# A minibinder for the FDX-ACB domain of phenylalanine–tRNA ligase

The target is the FDX-ACB domain of the phenylalanine–tRNA ligase beta subunit from Protochlamydia amoebophila.

Target sequence: AIYPGSERDWTFTIKTSVPFAEIIKAIHEQKSDLLENVLLLDIYRSEKLTVGHQNMTLRFIYRDFSKTIAQEVVENEHQRLKTAVSQKFANDLK

Starting binder: SVEERVDFLLEKFSKAKTKEEARKIGKQIFEILYNFLTKENGVSFSEEDYNEMVYQMKIFADTQFEKRMKGEEVIPENFAIMVKDVIENFISQQ

In silico complex, binder last:
């Protein structure tokens, strides 16, 4: 049987010069055993934001084929992935 | 030009009255960008990869439609940006 997944959405402000593919690559390089998928949900570019920046919203889907993952475990893994992305792109994030 | 065709469809996309309509117009925009980018880069994709890109396009269409129904600011051009980002991400994995 397929166990339900958990979703975590993250919106951050980042330079438009950073390719989406590089962000995805950075996440996959963490080799999370819990991360099933990362989806781009939204990009918001507006004059209201810092010049050359956009808001990007990613949906992280966490799943374990063998069990329902405890939410504390999901949250800890999600924070680990967010930290890794934040550190790699520290000079590009607002 | 590709830009003029996409701009025309983005206007229609911004006025879609149902999720189904938004997805249908979004698919037309996707096809234009997909054909342009794959030809420009000399790549082709399996049916599985193509369908995954279409799935992600439908998420973008749903998200923008839902934001518009909630009265949130929606910039239709950002839909095209998101579609391009996804296609380029798949291309980068070649």
């Amino acid at each position: 049987a397929i166990y339900p997944g958990s979703e975590r959405d993250w919106t951050f402000t980042i330079k438009t010069s950073v390719p989406f593919a590089e962000i995805i690559k950075a996440i996959h390089e963490q080799k999370s055993d819990l991360l099933e998928n990362v989806l781009l949900l939204d990009i918001y570019r507006s004059e209201k934001l810092t010049v050359g920046h956009q808001n990007m919203t990613l949906r992280f889907i966490y799943r374990d084929f063998s069990k329902t993952i405890a939410q504390e475990v999901v949250e800890n893994e999600h924070q680990r992935l967010k930290t890794a992305v934040s550190q790699k792109f520290a000079n590009d994030l607002k | 030009s590709v830009e003029e065709r996409v701009d025309f469809l983005l206007e229609k996309f911004s006025k879609a009255k149902t999720k189904e309509e938004a997805r249908k117009i979004g698919k037309q925009i996707f096809e234009i960008l997909y054909n342009f980018l794959t030809k420009e880069n000399g790549v082709s994709f399996s049916e599985e990869d193509y369908n995954e890109m279409v799935y992600q396009m439908k998420i973008f269409a749903d998200t923008q439609f839902e934001k518009r129904m909630k009265g949130e600011e929606v910039i239709p051009e950002n839909f095209a940006i998101m579609v391009k980002d996804v296609i380029e991400n798949f291309i980068s994995q070649q």

All structures and changes in binding described here are computed predictions, and none has been checked by measurement.

## Around target Asp42 and Ile43

The first variant, p.Gln64Phe in binder helix 3, leaves predicted binding about the same. Gln64 has no steady partner, and the new ring only grazes target Asp42, whose charged side chain offers little to a hydrophobic group. The starting design stays.

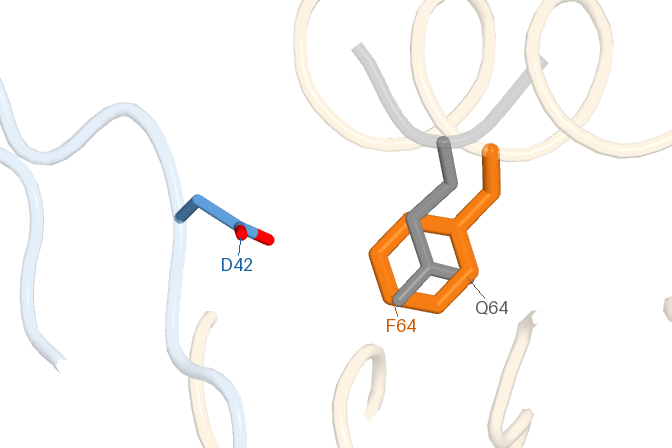
Binder p.Gln64Phe beside target Asp42, with the old side chain gray, the new one orange and target residues blue. Throughout, dashed lines are the polar contacts of just the one model drawn; some don't hold up in repeat predictions, and the text doesn't count them.

Combining p.Thr63Met and p.Lys67Tyr in helix 3 with p.Asn78Glu in helix 4 makes predicted binding far weaker. Originally, Thr63 rests against target Asp42, Lys67 forms a salt bridge with it, and Asn78 hydrogen-bonds to the backbone of target Ile43. The variant cannot be placed reliably, so its contacts are unknown. Losing the charge partner of target Asp42 may contribute, but no single mutation can be blamed. All are dropped.

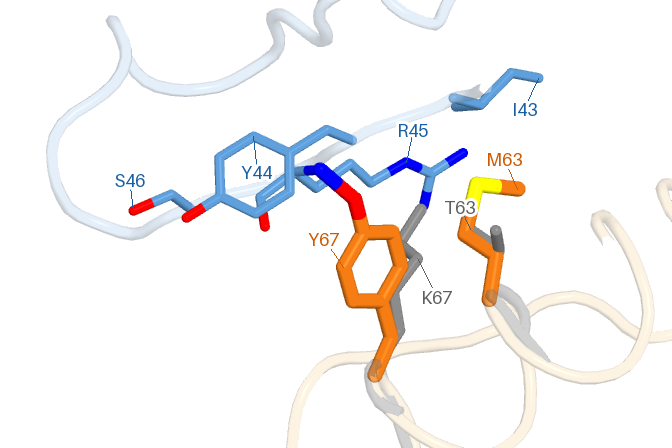
Binder p.Lys67Tyr and p.Thr63Met, with the old binder overlaid on the new pose, and target Ile43, Tyr44, Arg45 and Ser46.

## Helix 4 and target Phe20

Together, p.Asp7Asn, p.Asn78Gly and p.Asp85Glu are predicted to be harmless. Binder position 7, in helix 1, has no steady target contact either way. Gly78 gives up the contacts with target Ile43 and Arg45, while the longer Glu85 still touches target Phe20 and adds a hydrogen bond to its backbone. Gains and losses may cancel, and the variant is not kept.

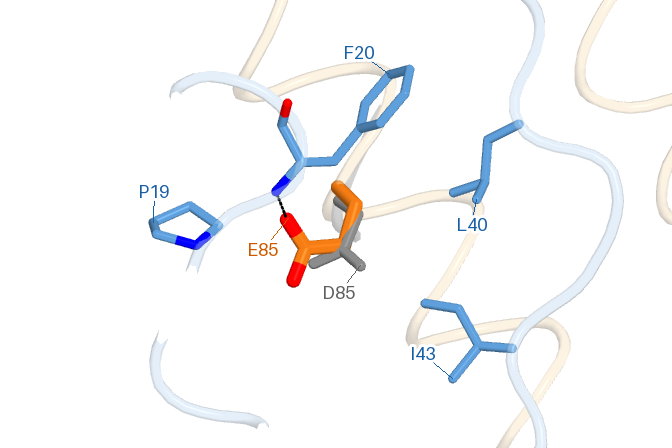
Binder p.Asp85Glu with target Pro19, Phe20, Leu40 and Ile43.

With p.Asn89Asp alone, predicted binding is essentially unchanged. The similarly sized Asn and Asp both lie against target Phe20 and Ala21, and the added charge seems tolerated. The start remains the best design so far.

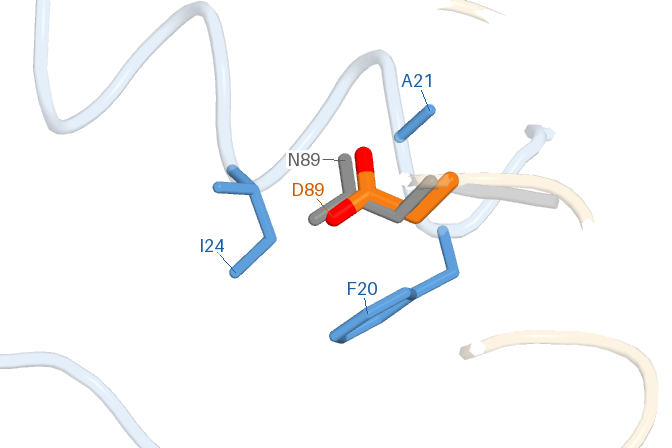
Binder p.Asn89Asp with target Phe20, Ala21 and Ile24.

Pairing p.Met82Leu with p.Asn89Asp gives a far poorer predicted binder, which is discarded. Since Asp89 alone is harmless, suspicion falls on Leu82. Flexible Met82 fits against target Leu40, Asp42 and Ile43, and branched leucine may not fit the same space. The variant has no trustworthy bound structure in which to check this.

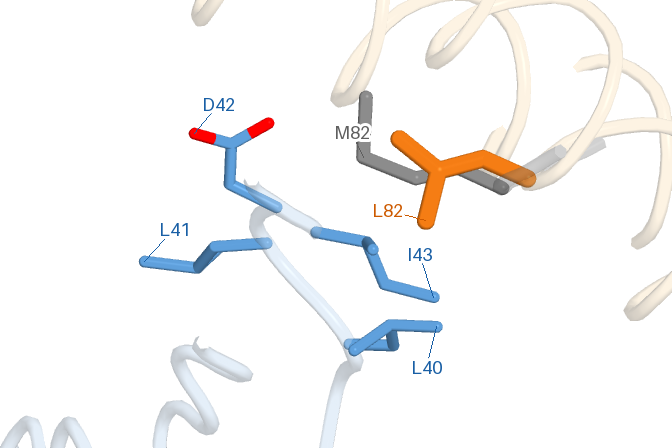
Binder p.Met82Leu with target Leu40, Leu41, Asp42 and Ile43.

Combining p.Met82Ala, p.Asp85Tyr and p.Asn89Asp makes predicted binding far stronger. Small Ala82 only brushes target Leu40 and Ile43. Where Asp85 touches just target Phe20, Tyr85 also lies against target Leu40, Ile43, Gln54 and Met56, and hydrogen-bonds to target Arg45 and Gln54. Asp89 extends its contacts to target Ile24.

Tyrosine's ring and hydroxyl suit a hydrophobic patch with polar neighbors, while alanine may let the helices settle against the target. Neither effect is isolated here. All three mutations enter the best design so far.

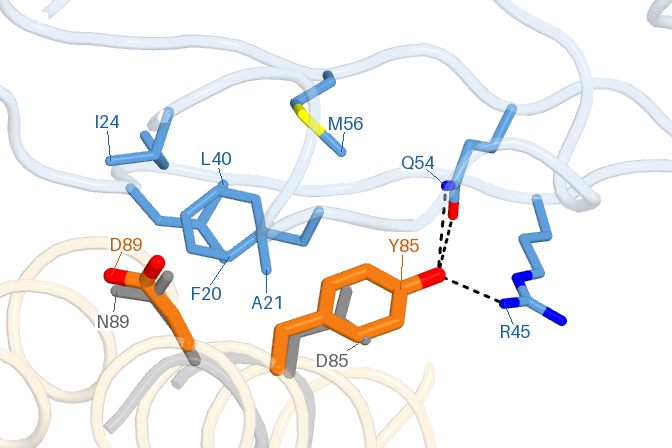
Binder p.Asp85Tyr and p.Asn89Asp with target Phe20, Ala21, Ile24, Leu40, Arg45, Gln54 and Met56.

On this background, p.Asp89Val is slightly superior by the score and is carried forward. Both side chains touch target Phe20, Ala21 and Ile24. Valine may match these nonpolar partners a little better than a carboxylate does.

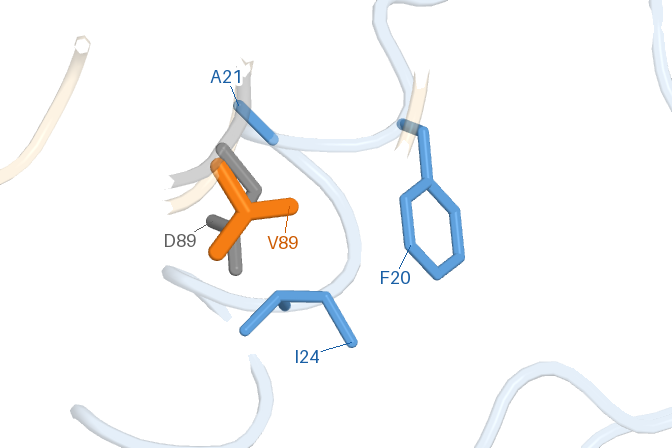
Binder p.Asp89Val with target Phe20, Ala21 and Ile24.

The pair p.Phe36Lys and p.Tyr85Asp yields a comparable predicted binder. Binder position 36, in helix 2, makes no lasting target contact before or after. Asp85 loses the whole tyrosine network except the contact with target Phe20, so the contacts do not explain the tie. It suggests that Ala82 may matter more to the earlier gain than the conspicuous Tyr85. Neither mutation is kept.

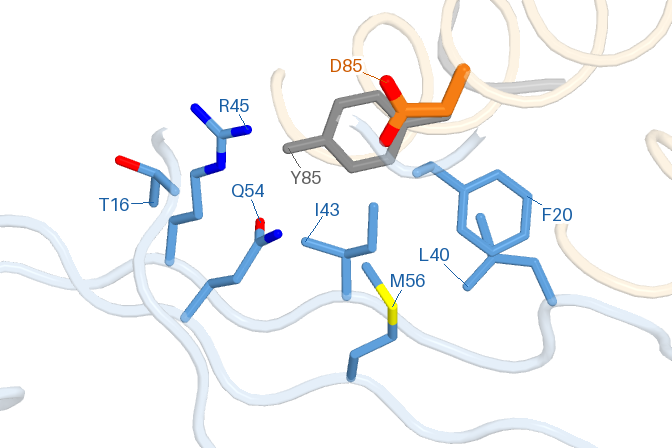
Binder p.Tyr85Asp with target Phe20, Leu40, Ile43, Arg45, Gln54 and Met56.

## Along the target strand from Leu39 to Tyr44

Introducing p.Phe30Leu, p.Glu31Asp and p.Phe60Tyr makes little difference to predicted binding. The first two sit in helix 2, without steady target partners. In helix 3, Phe60 lies along target Leu40 through Ile43. Tyr60 keeps most of that packing and hydrogen-bonds to the backbone of target Ile43, but binder Thr63 loses its bond to the backbone of target Leu41, and binder Glu73 its salt bridge with target Lys48. The exchange appears even, and the best design so far stands.

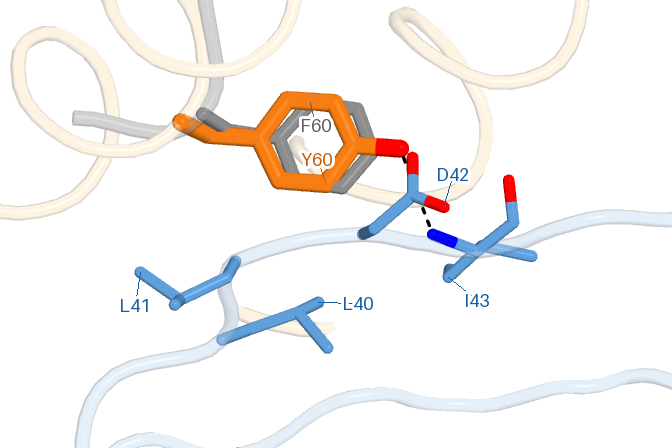
Binder p.Phe60Tyr with target Leu40, Leu41, Asp42 and Ile43.

The helix 4 variant with p.Asn78His, p.Tyr85Glu and p.Val89Asn is about level by the score and is set aside. Asn78 at this stage touches only target Arg45, whereas His78 spans target Ile43 to Arg45 and makes hydrogen bonds to that backbone. Glu85 engages only target Phe20, and Asn89 keeps valine's partners. Histidine may offset the losses, though tyrosine already looks replaceable.

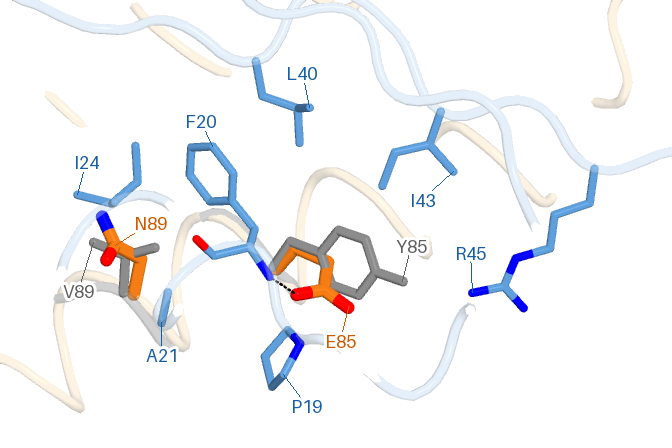
Binder p.Tyr85Glu and p.Val89Asn with target Phe20, Ala21, Ile24, Leu40, Ile43 and Arg45.

In helix 3, p.Gln56Arg, p.Lys58Phe and p.Gln64Phe together are predicted to impair binding greatly. Arg56 keeps glutamine's contact with target Leu39 and adds hydrogen bonds to target Asn37 and the backbone of target Val38. Meanwhile, binder Glu52 loses its bond to target Asn37 and binder Tyr55 leaves target Leu39, so arginine may be displacing its neighbors.

Binder position 58 has no steady partner in either form. Phe64 forfeits the hydrogen bond that Gln64 now makes to target Asp42. These effects cannot be separated, and the variant is dropped.

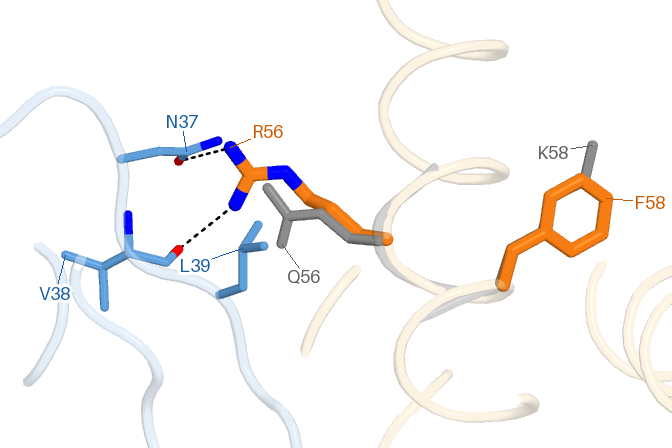
Binder p.Gln56Arg and p.Lys58Phe with target Asn37, Val38 and Leu39.

By itself, p.Asn78Tyr is predicted to be neutral. The ring broadens contact from target Arg45 to target Ile43 and Tyr44, and a hydrogen bond forms to the backbone of target Arg45. However, binder Thr63 and Glu73 lose hydrogen bonds, and Glu73 approaches the like charge of target Glu47. Costs elsewhere may cancel the local gain, and Asn78 stays.

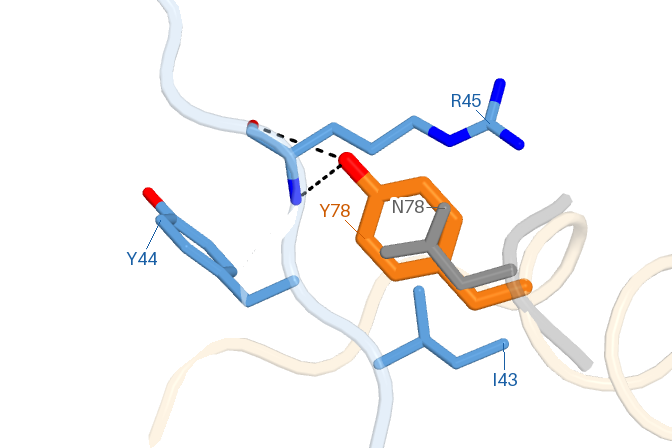
Binder p.Asn78Tyr with target Ile43, Tyr44 and Arg45.

With p.Phe60Leu and p.Val89Asp, predicted binding is stronger, and both are carried forward. Leu60 keeps the hydrophobic contacts with target Leu40 and Leu41 while giving up those with target Asp42 and Ile43. Asp89 touches the same residues as valine, and binder Asn78 gains contact with target Tyr44 and a bond to the backbone of target Arg45.

Restoring Asp89 alone would recreate a slightly inferior earlier design, so the gain points to Leu60. A smaller side chain may sit more comfortably on this strand than the ring of phenylalanine or tyrosine.

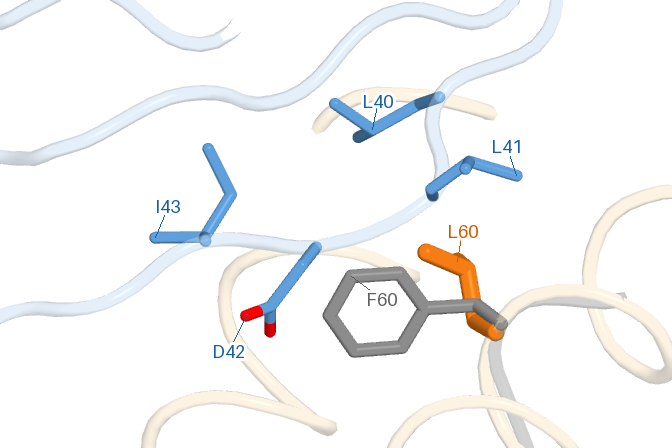
Binder p.Phe60Leu with target Leu40, Leu41, Asp42 and Ile43.

The mutation p.Gln64His leaves predicted binding much as it is and is not adopted. His64 loses glutamine's hydrogen bond to target Asp42, while binder Tyr85 regains contact with target Met56. That hydrogen bond seems dispensable, perhaps because binder Lys67 still pairs with the same carboxylate.

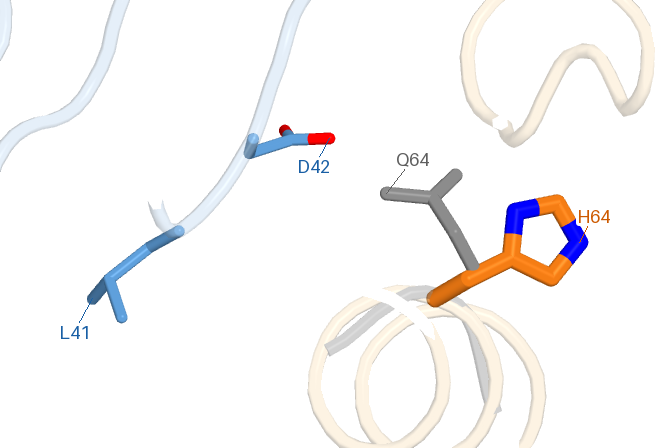
Binder p.Gln64His with target Leu41 and Asp42.

## The whole interface

The best design overall carries p.Phe60Leu, p.Met82Ala, p.Asp85Tyr and p.Asn89Asp, and is a far better predicted binder than the start.

Final binder: SVEERVDFLLEKFSKAKTKEEARKIGKQIFEILYNFLTKENGVSFSEEDYNEMVYQMKILADTQFEKRMKGEEVIPENFAIAVKYVIEDFISQQ

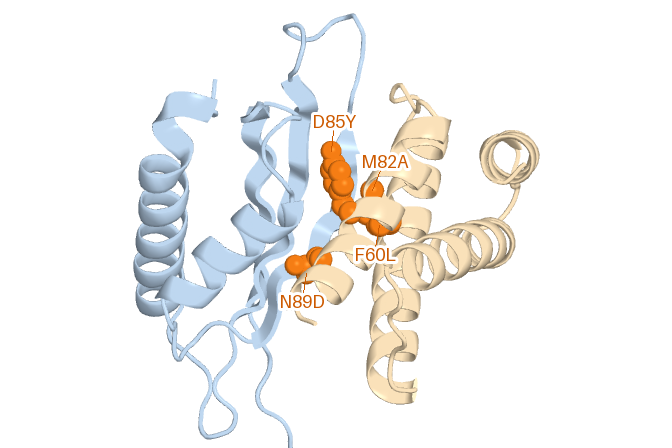
The final complex, with the target pale blue, the binder pale orange and side chains that differ from the start as orange spheres.

The predictions favor a binder whose helices 3 and 4 cover the target strand around Leu40 to Ile43 without excess bulk. At binder position 60, that means leucine over an aromatic ring. At 82 it appears to mean alanine, although that mutation is never tested alone. Near target Phe20, binder Tyr85 makes broad contacts, yet variants with Asp or Glu there do comparably well. Binder position 89 accepts Asp or Asn, with a slight preference for Val over Asp.

Around this center, the favored design keeps Tyr55 and Gln56 on target Leu39, Thr63 bonded to the backbone of target Leu41, Lys67 paired with target Asp42, and loop residue Glu73 against target Tyr44 and Lys48. Binder positions 64 and 78 tolerate several side chains without evident gain. The predictions argue against leucine at binder position 82, against Met63, Tyr67 and Glu78 together, and against Arg56, Phe58 and Phe64 together.